Biochemist: The target is glutathione S-transferase from Pseudomonadota: MALELWWGSGSPYSWRALLALEYKRLDYISHQVQFSKQEHQSPQLLAMNPRGRVPVLKDGDYVCFESLAILHYLERKYPTPPLFGHSAPEAGTITRVICEYQGYAEEHIQKIIYTILFQDMDGRMEEVERALGNVIGEARTIEARLSASSWLVGDSFSAADIVVFPGIQVLLRALERREARELRARLLPVEVNFPAIAAWIRRIEALPGYEHTYPPHWRE

The starting minibinder is: SKQLVEDFFKGEDGGEAKDLLHYNDDSRARDIFDIVFADIDPAIRDDALEEFKKQFSEIYFAFIGR

The predicted pose of the binder on its target:
């Protein structure tokens, strides 16, 4: 039976699943859910994931949600090409980098995006600048890593790249908005501020199948 | 105000205004609110705007997932 994926354009967590499926060259039935119609809250999606969140992967009778769980499921079932390395040290390091991103960067990225999209920047500048300071600190760590290797962990594309890349892309797009014009200079242009990250972004964009993962509404 | 906003997000009405719910354009929650609730009673506008921001952000963060 074919793999099926429920996903949303602009969801960085959906993007993780799409990158993994394309990198492993897997066939799947694509079910794009629409934000404007709140299809993530449809009876069908809620029956698979009661939390009403994408991505959701279906493989026959097995249903998997949580983007990192989907990556592990795909890796275990389709181990080649590997996303978690070939050895215990490689797997441990890849997962550590994922944990560091999710534990030390992700909440601050979400704070910045939340403020740009849903709040007024005035009266929140101290909080937002503190969140941005944390993100810049993590970006410097990532930059140093990428100055020494082609990918976040070593010489091979991995789950670490899949997890971090979409979050950075959503952040960079949010920073292009007029509301963010007084914040963006510390990150944008990425080519000037973080050239190794910029090269890494281009390296991911050059992967076979990448264009199938790009958020469709970003082309509009 | 809470029910008014809730009815908007749950209803099938709104057409083109609901298409503006995506976060990627020059629009933000306030801008979409001003289109959708242009005729709102001024006495409840500020409370309805804050409720709109709250519900919109909850839908957005549920949508983008984990």
């Amino acid at each position: 039976m074919a793999l099926e994926l429920w996903w949303g354009s602009g969801s960085p967590y959906s993007w993780r699943a799409l990158l993994a499926l394309e990198y492993k060259r897997l066939d799947y039935i694509s079910h794009q859910v629409q934000f404007s119609k709140q299809e993530h809250q449809s009876p069908q999606l809620l029956a698979m994931n009661p939390r009403g969140r994408v991505p959701v992967l279906k493989d026959g009778d097995y249903v998997c949600f949580e983007s990192l769980a989907i990556l592990h499921y795909l890796e275990r079932k389709y181990p080649t090409p590997p996303l978690f390395g070939h050895s215990a040290p490689e797997a441990g390091t890849i997962t550590r980098v994922i944990c560091e991103y999710q534990g030390y960067a992700e909440e601050h990225i979400q704070k910045i995006i939340y403020t740009i999209l849903f709040q007024d920047m005035d009266g929140r500048m101290e909080e937002v600048e503190r969140a941005l300071g944390n993100v810049i600190g993590e970006a410097r760590t990532i930059e140093a890593r990428l100055s020494a290797s082609s990918w976040l962990v070593g010489d091979s594309f991995s789950a670490a790249d899949i997890v971090v890349f979409p979050g950075i892309q959503v952040l960079l797009r949010a920073l292009e908005r007029r509301e963010a014009r007084e914040l963006r200079a510390r990150l944008l242009p990425v080519e000037v501020n973080f050239p190794a990250i910029a090269a890494w972004i281009r390296r991911i964009e050059a992967l076979p199948g990448y264009e199938h993962t790009y958020p469709p509404h970003w082309r509009e | 105000s809470k029910q008014l906003v809730e009815d908007f997000f749950k209803g099938e009405d709104g057409g083109e205004a609901k298409d503006l719910l995506h976060y990627n354009d020059d629009s933000r929650a306030r801008d979409i609110f001003d289109i959708v609730f242009a005729d709102i009673d001024p006495a409840i506008r500020d409370d309805a705007l804050e409720e709109f921001k709250k519900q919109f952000s909850e839908i957005y963060f549920a949508f983008i997932g984990r």

Structural biologist: All the structures and binding outcomes here are computed predictions, not measurements.

Biochemist: In the first trial, do the binder mutations L21→F, S57→A and I64→R make it bind better?

Structural biologist: No, it is predicted to bind worse. Originally, binder I64 rests against target S11, P12 and Y13, binder S57 against target Y114 and F118, and binder L21 grazes target F35 and S36. The variant has no reliable placement. Arginine may suit the isoleucine's niche poorly, but no mutation is isolated. The start remains the best design so far.

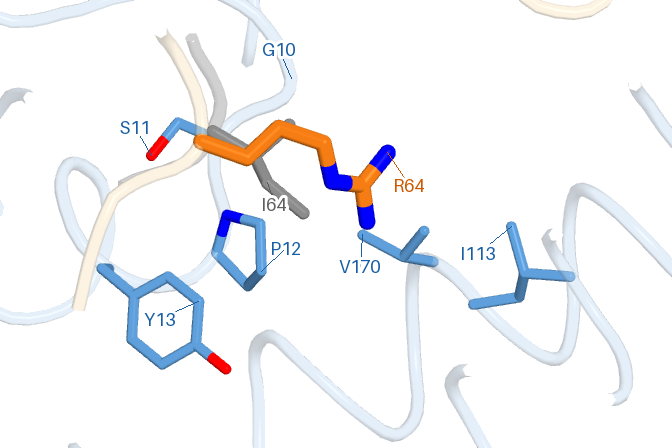
Binder I64→R near target S11, P12 and Y13, with the old side chain gray, the new one orange and target residues blue. Throughout, dashed lines are the polar contacts of just the one model drawn; the text goes by what most predictions agree on, which may be fewer bonds.

Biochemist: With D26→W, S57→Y and R66→H, would you call the binder stronger or weaker?

Structural biologist: Much weaker, by prediction, and its position is uncertain. Binder R66 normally forms a salt bridge with target E66 and backbone hydrogen bonds with target V54 and S67. Histidine is shorter and mostly neutral, while the other mutations add bulk near target R177, Y114 and F118. Any could contribute, and none is kept.

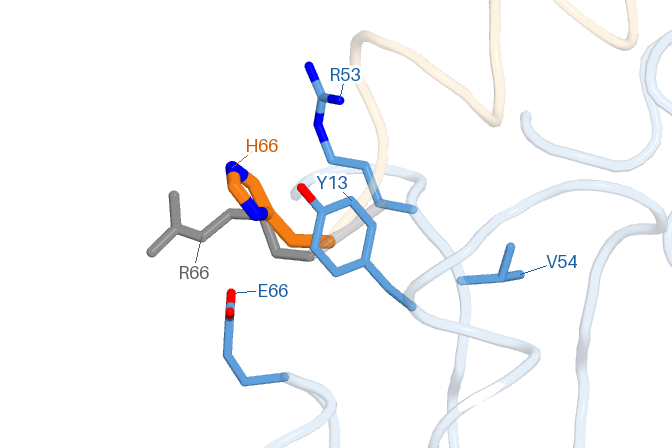
Binder R66→H with target Y13, R53, V54 and E66.

Biochemist: True or false: D19→P, D26→L and F61→Y weaken the binder.

Structural biologist: True, predicted binding falls sharply. Binder F61 lies against target Q110 and Y114, whereas binder D26 only brushes the target and D19 has no steady partner. The new contacts are unresolved. Proline might disrupt the binder's second helix, though the other mutations could matter too. The start stays.

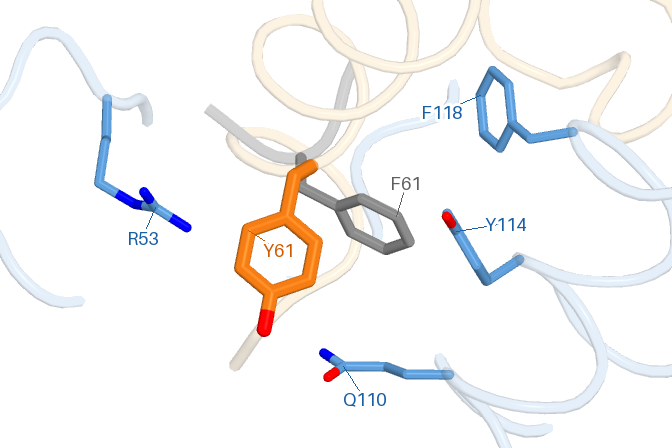
Binder F61→Y, overlaid on the earlier pose, with target R53, Q110, Y114 and F118.

Biochemist: Is binding enhanced by F63→Y alone?

Structural biologist: No, it is diminished in the prediction, so phenylalanine stays. Binder F63 nestles among target G8, V33, F35 and H40. An added hydroxyl may be awkward to accommodate in this design, but there is no trustworthy arrangement of the variant to confirm that.

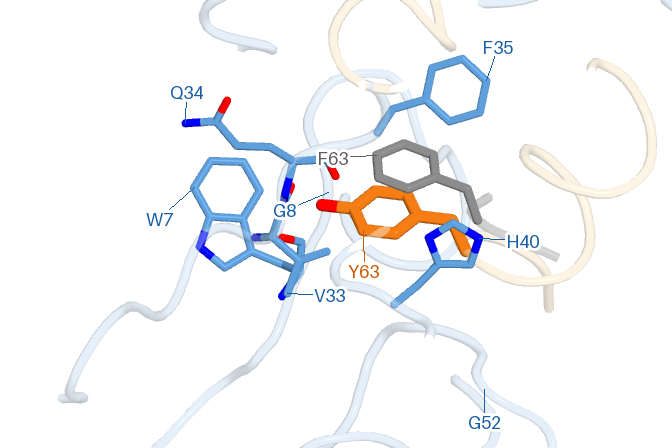
Binder F63→Y, overlaid on the earlier pose, with target G8, V33, F35 and H40.

Biochemist: Does S57→V damage binding?

Structural biologist: It does; modelled binding suffers, and valine is dropped. S57, in the binder's fourth helix, sits against the rings of target Y114 and F118. The variant cannot be placed with confidence, but branched valine plausibly needs more room than those rings leave.

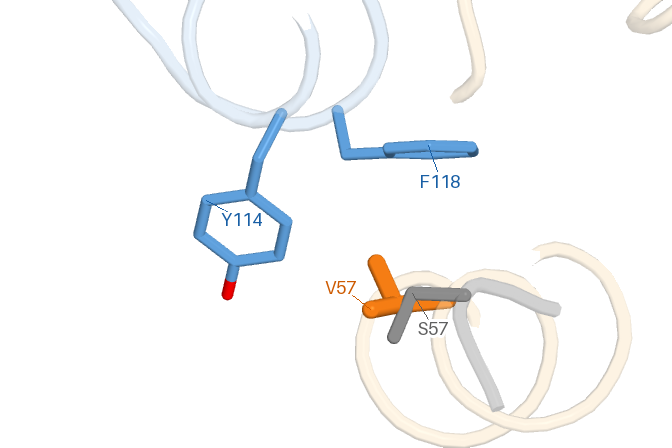
Binder S57→V beside target Y114 and F118.

Biochemist: Suppose I claim that a variant with F56→Y, F61→M and A62→S binds about as well as the best design so far. True or false?

Structural biologist: False; it is predicted to bind better and becomes the best design so far. Binder S62 hydrogen-bonds to target H40, which alanine hardly reached. Binder M61 keeps the backbone bond to target R53 but gives up packing on Q110 and Y114, and binder S57 gains a hydrogen bond to that tyrosine. Binder Y56 still meets target F35 and F118. The new polar contacts may help, but the credit cannot be divided.

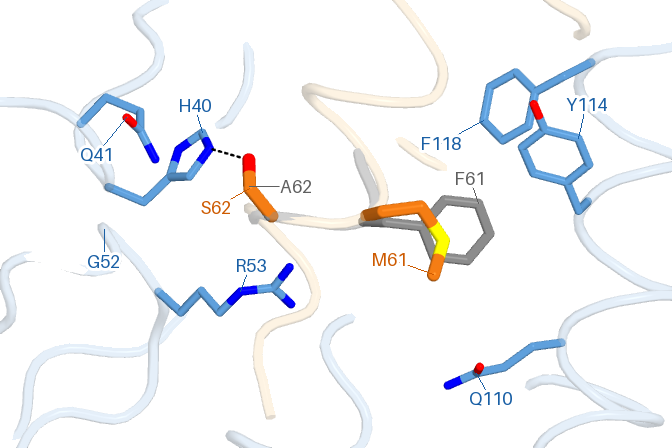
Binder A62→S and F61→M with target H40, Q41, R53, Q110 and Y114.

Biochemist: On this new background, does F63→Y improve binding?

Structural biologist: No, predicted binding stays about the same. Tyrosine retains the ring's contacts with target G8, V33, F35 and H40, and adds packing and a hydrogen bond at the backbone of target S9. That bond may only repay the cost of taking the hydroxyl out of water. Given its earlier setback, tolerance seems to depend on the surrounding binder sequence. F63 stays.

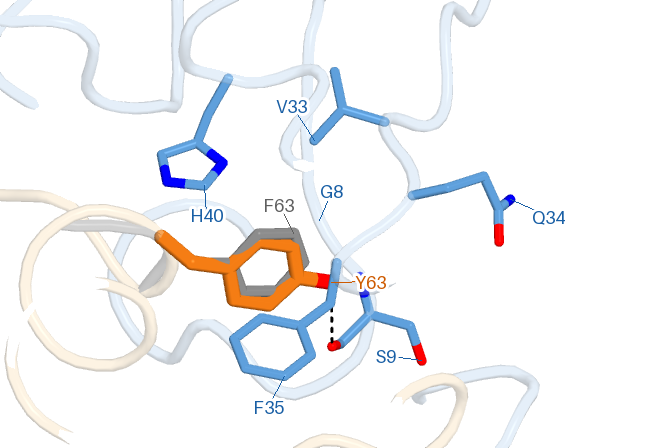
Binder F63→Y with target G8, S9, V33, F35 and H40.

Biochemist: Would F63→V give a stronger or weaker binder?

Structural biologist: Weaker, as modelled, so it is set aside. Valine still touches target F35 but loses G8, V33 and H40, suggesting it is too small for this pocket. Nearby, binder I59 loses its packing on target Q38, as does binder Y60 on target F35.

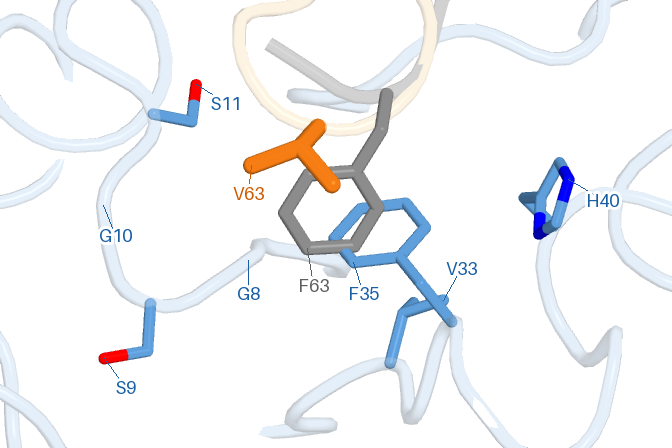
Binder F63→V with target G8, V33, F35 and H40.

Biochemist: True or false: R28→W, I64→W and R66→K make a weaker binder.

Structural biologist: True, far weaker in the prediction. Binder W64 reaches further, to target Y13, I113 and V170, but binder K66 loses the salt bridge to target E66. Binder W28 loses its own to target E179 and bonds to the backbone of target L117, while binder A29 lets go of that backbone and of target F118. The large rings may displace their neighbours. Nothing carries forward.

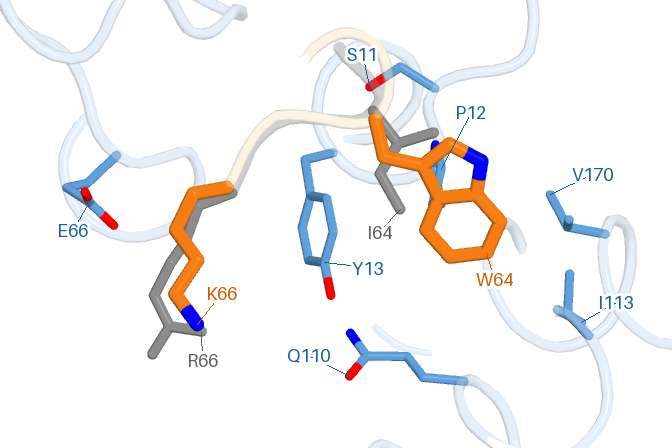
Binder R66→K and I64→W with target P12, Y13, E66, I113 and V170.

Biochemist: Do R30→T, Y56→W and R66→M enhance binding?

Structural biologist: No, computed binding is greatly diminished, and all are discarded. Binder R30 and R66 pair with target D120 and E66, respectively, and neutral replacements cannot make those salt bridges. Tryptophan also enlarges the ring facing target F35 and F118. Without a dependable pose, lost charge and crowding both remain possible causes.

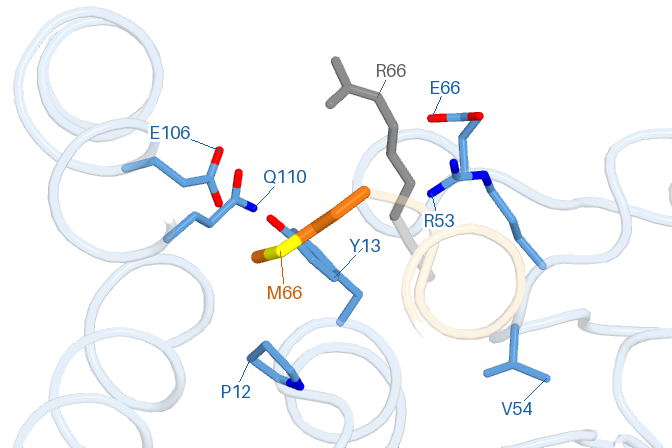
Binder R66→M, overlaid on the earlier pose, with target Y13, R53, V54 and E66.

Biochemist: Assess whether F9→I, Y56→I and R66→K damage binding.

Structural biologist: They do; predicted binding suffers badly, so none is retained. Binder F9 bonds to target Q38 through the backbone, and its ring might support the binder's fold. Binder I56 has no ring to offer target F35 and F118, and lysine changes the reach toward target E66. Where this variant sits is unclear, as is the cause.

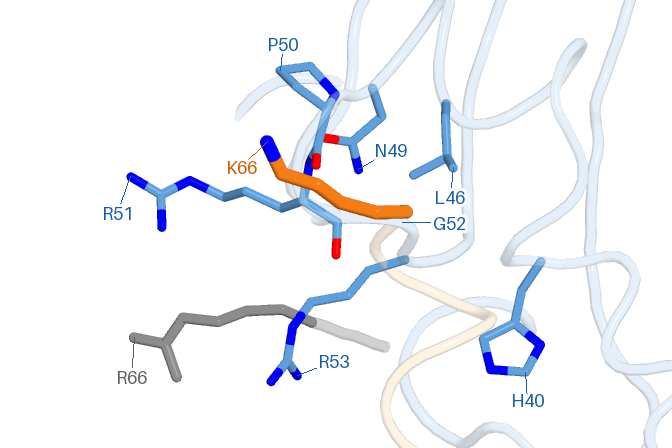
Binder R66→K, overlaid on the earlier pose, with target H40, R51, G52 and R53.

Biochemist: My next claim is that D26→W, A29→L and R66→N leave binding about equal. True or false?

Structural biologist: False; the variant is expected to bind far worse and is dropped. It removes the charges that pair binder D26 with target R173 and binder R66 with target E66. It also enlarges binder A29, which lies close against target L117 and F118. No convincing complex emerges to distinguish these effects.

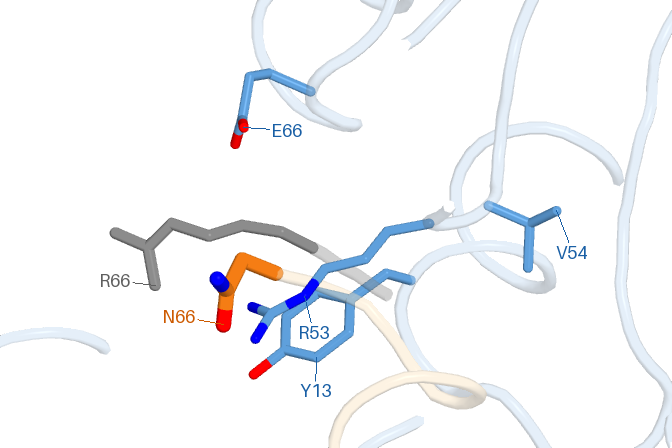
Binder R66→N with target Y13, R53, V54 and E66.

Biochemist: Do S27→Y, Y56→K and I64→V make it bind better?

Structural biologist: No, it is predicted to bind much worse, with no settled position. Binder S27 only skims target L117 and R177, and tyrosine adds bulk there. Lysine brings charge to the oily patch of target F35 and F118, while valine shortens the side chain against target S11 and P12. Each is a plausible cost, and none is adopted.

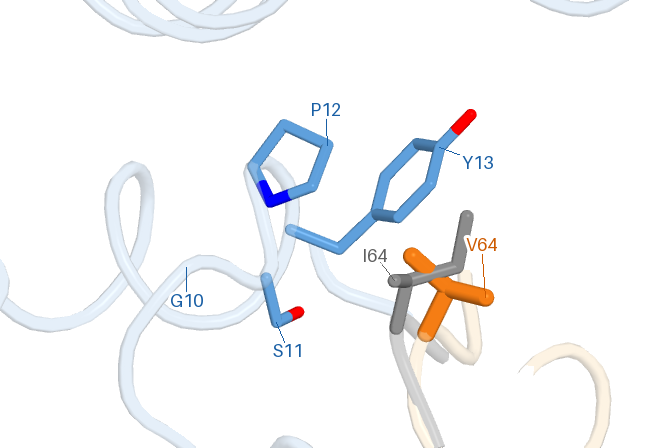
Binder I64→V with target G10, S11, P12 and Y13.

Biochemist: What about R28→N, K53→Q and S57→G: stronger or weaker?

Structural biologist: Much stronger, by prediction, making this the best design so far. Binder R28 paired with target E179 but sat near the positive target R177. Asparagine avoids that repulsion, hydrogen-bonds to E179 and packs against target L117. Binder Q53 swaps a salt bridge with target D120 for a hydrogen bond and meets target F118. Binder G57 loses the hydrogen bond to target Y114 and scarcely touches the rings there, perhaps easing the fit. Elsewhere, binder H22 gains contact with target F35, while binder D26 loses its bridge to target R173. The gain belongs to the set.

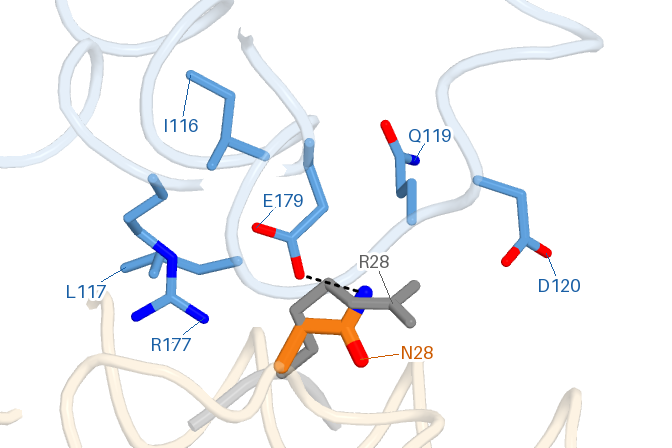
Binder R28→N with target L117, D120, R177 and E179.

Biochemist: True or false: H22→Q, I59→L and R66→G weaken binding.

Structural biologist: False; computed binding barely shifts, and the best design so far stands. Binder Q22 stays against target F35 and H217, trading a hydrogen bond to H217 for one to the backbone of target S9. Binder L59 preserves contact with target F35 and Q38. Binder G66 loses target R53, V54 and E66 but keeps its backbone bonds to S67. The terminal salt bridge therefore seems dispensable, at least in this combination.

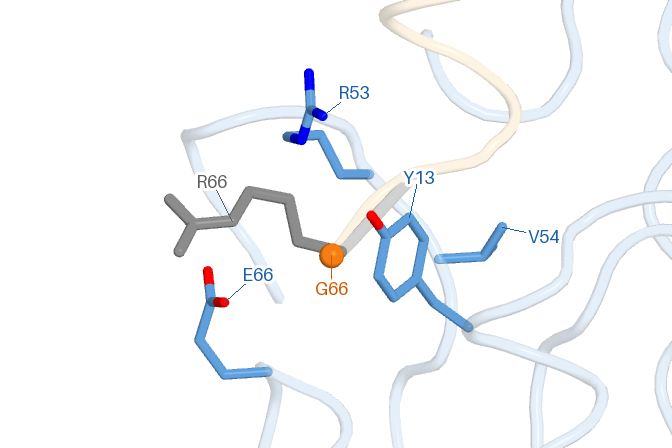
Binder R66→G with target Y13, R53, V54 and E66.

Biochemist: Is binding enhanced by Y56→F?

Structural biologist: Yes, it is enhanced in the prediction, and this becomes the best design so far. Both rings lie against target F35 and F118, so the local contacts don't explain it, though a nonpolar patch may prefer a ring without a hydroxyl. Farther off, binder K18 and L21 gain hydrogen bonds to target Q38 and R177, while binder F9 and D19 lose theirs to target Q38 and S36. The earlier improvement that included F56→Y may have come despite that mutation.

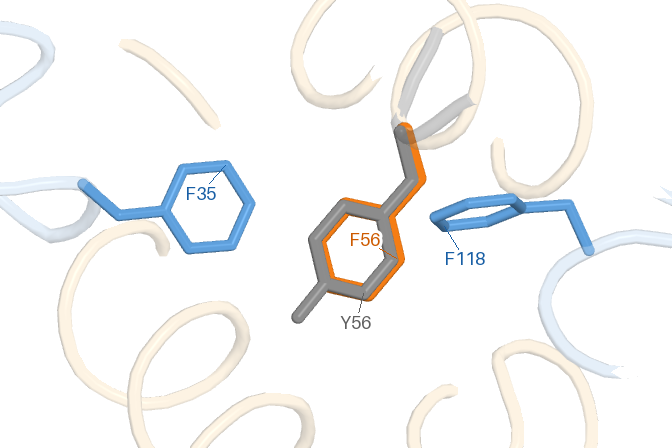
Binder Y56→F beside target F35 and F118.

Biochemist: Does K54→Q damage binding?

Structural biologist: It doesn't; modelled binding is stable. Either side chain only grazes target Y114 from the binder's fourth helix, so the charge probably matters little to the interface. Lysine stays.

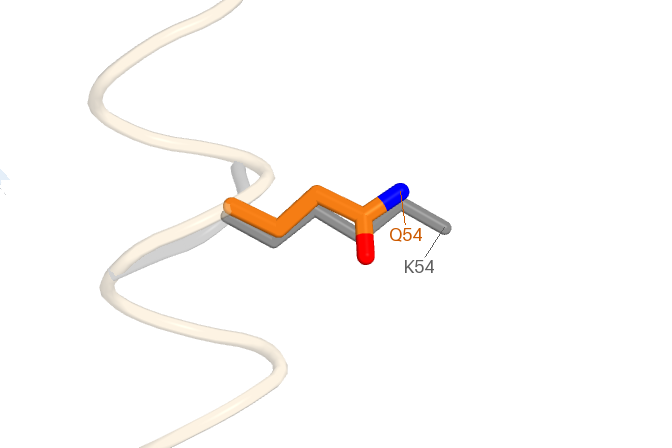
Binder K54→Q, with no target residue close enough to draw.

Biochemist: I claim that the L21→G variant and the best design so far bind about equally. True or false?

Structural biologist: False; it is predicted to bind far worse. Binder L21 now packs against target F35 and F118, with a backbone hydrogen bond to target R177. Glycine loses these and merely brushes target S36, and binder K18 loses its hold on target F35, S36 and Q38. Removing leucine probably leaves a hydrophobic gap and may loosen the second helix, so L21 stays.

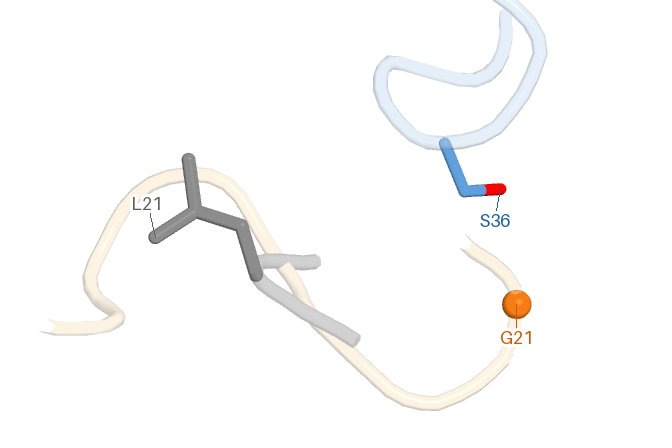
Binder L21→G near target S36, with the old binder overlaid on the new pose.

Biochemist: Which design ranks best overall?

Structural biologist: The one carrying R28→N, K53→Q, S57→G, F61→M and A62→S, with binder position 56 back at phenylalanine. It ranks far above the start, and its interface is confidently predicted: SKQLVEDFFKGEDGGEAKDLLHYNDDSNARDIFDIVFADIDPAIRDDALEEFQKQFGEIYMSFIGR

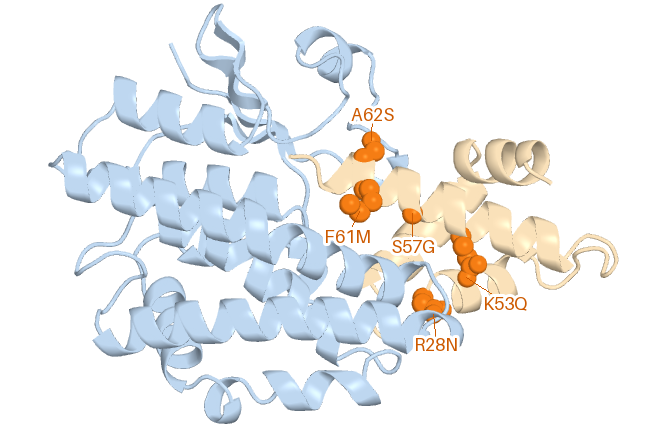
The whole final complex, with the target pale blue, the binder pale orange and side chains that differ from the start as orange spheres.

Biochemist: So what does this target want from a binder?

Structural biologist: The predictions favor hydrophobic cover for target F35 and F118, supplied by binder L21, F56 and Y60, and an aromatic ring at binder position 63, among target G8, V33, F35 and H40. Single mutations support leucine at 21 and phenylalanine at 56 and 63. They also favor a small residue at binder position 57, facing target Y114 and F118.

Around that core, the favored design has neutral hydrogen-bonding side chains: binder N28 for target E179, Q53 for target D120, and S62 for target H40 and Q41, although each comes with other mutations. Backbone bonds hold binder A29 to target L117, and binder residues 64 to 66 to target S11, R53, V54 and S67. Binder D25 pairs with target R173 and R177, R30 with target D120, and R66 with target E66, though one variant tolerates glycine at 66.

The predictions argue against glycine at binder position 21 and valine at 57 or 63. Less directly, they caution against charge at 56 and very bulky residues at 28 and 64, where extra contact may come at the expense of neighbouring backbone bonds.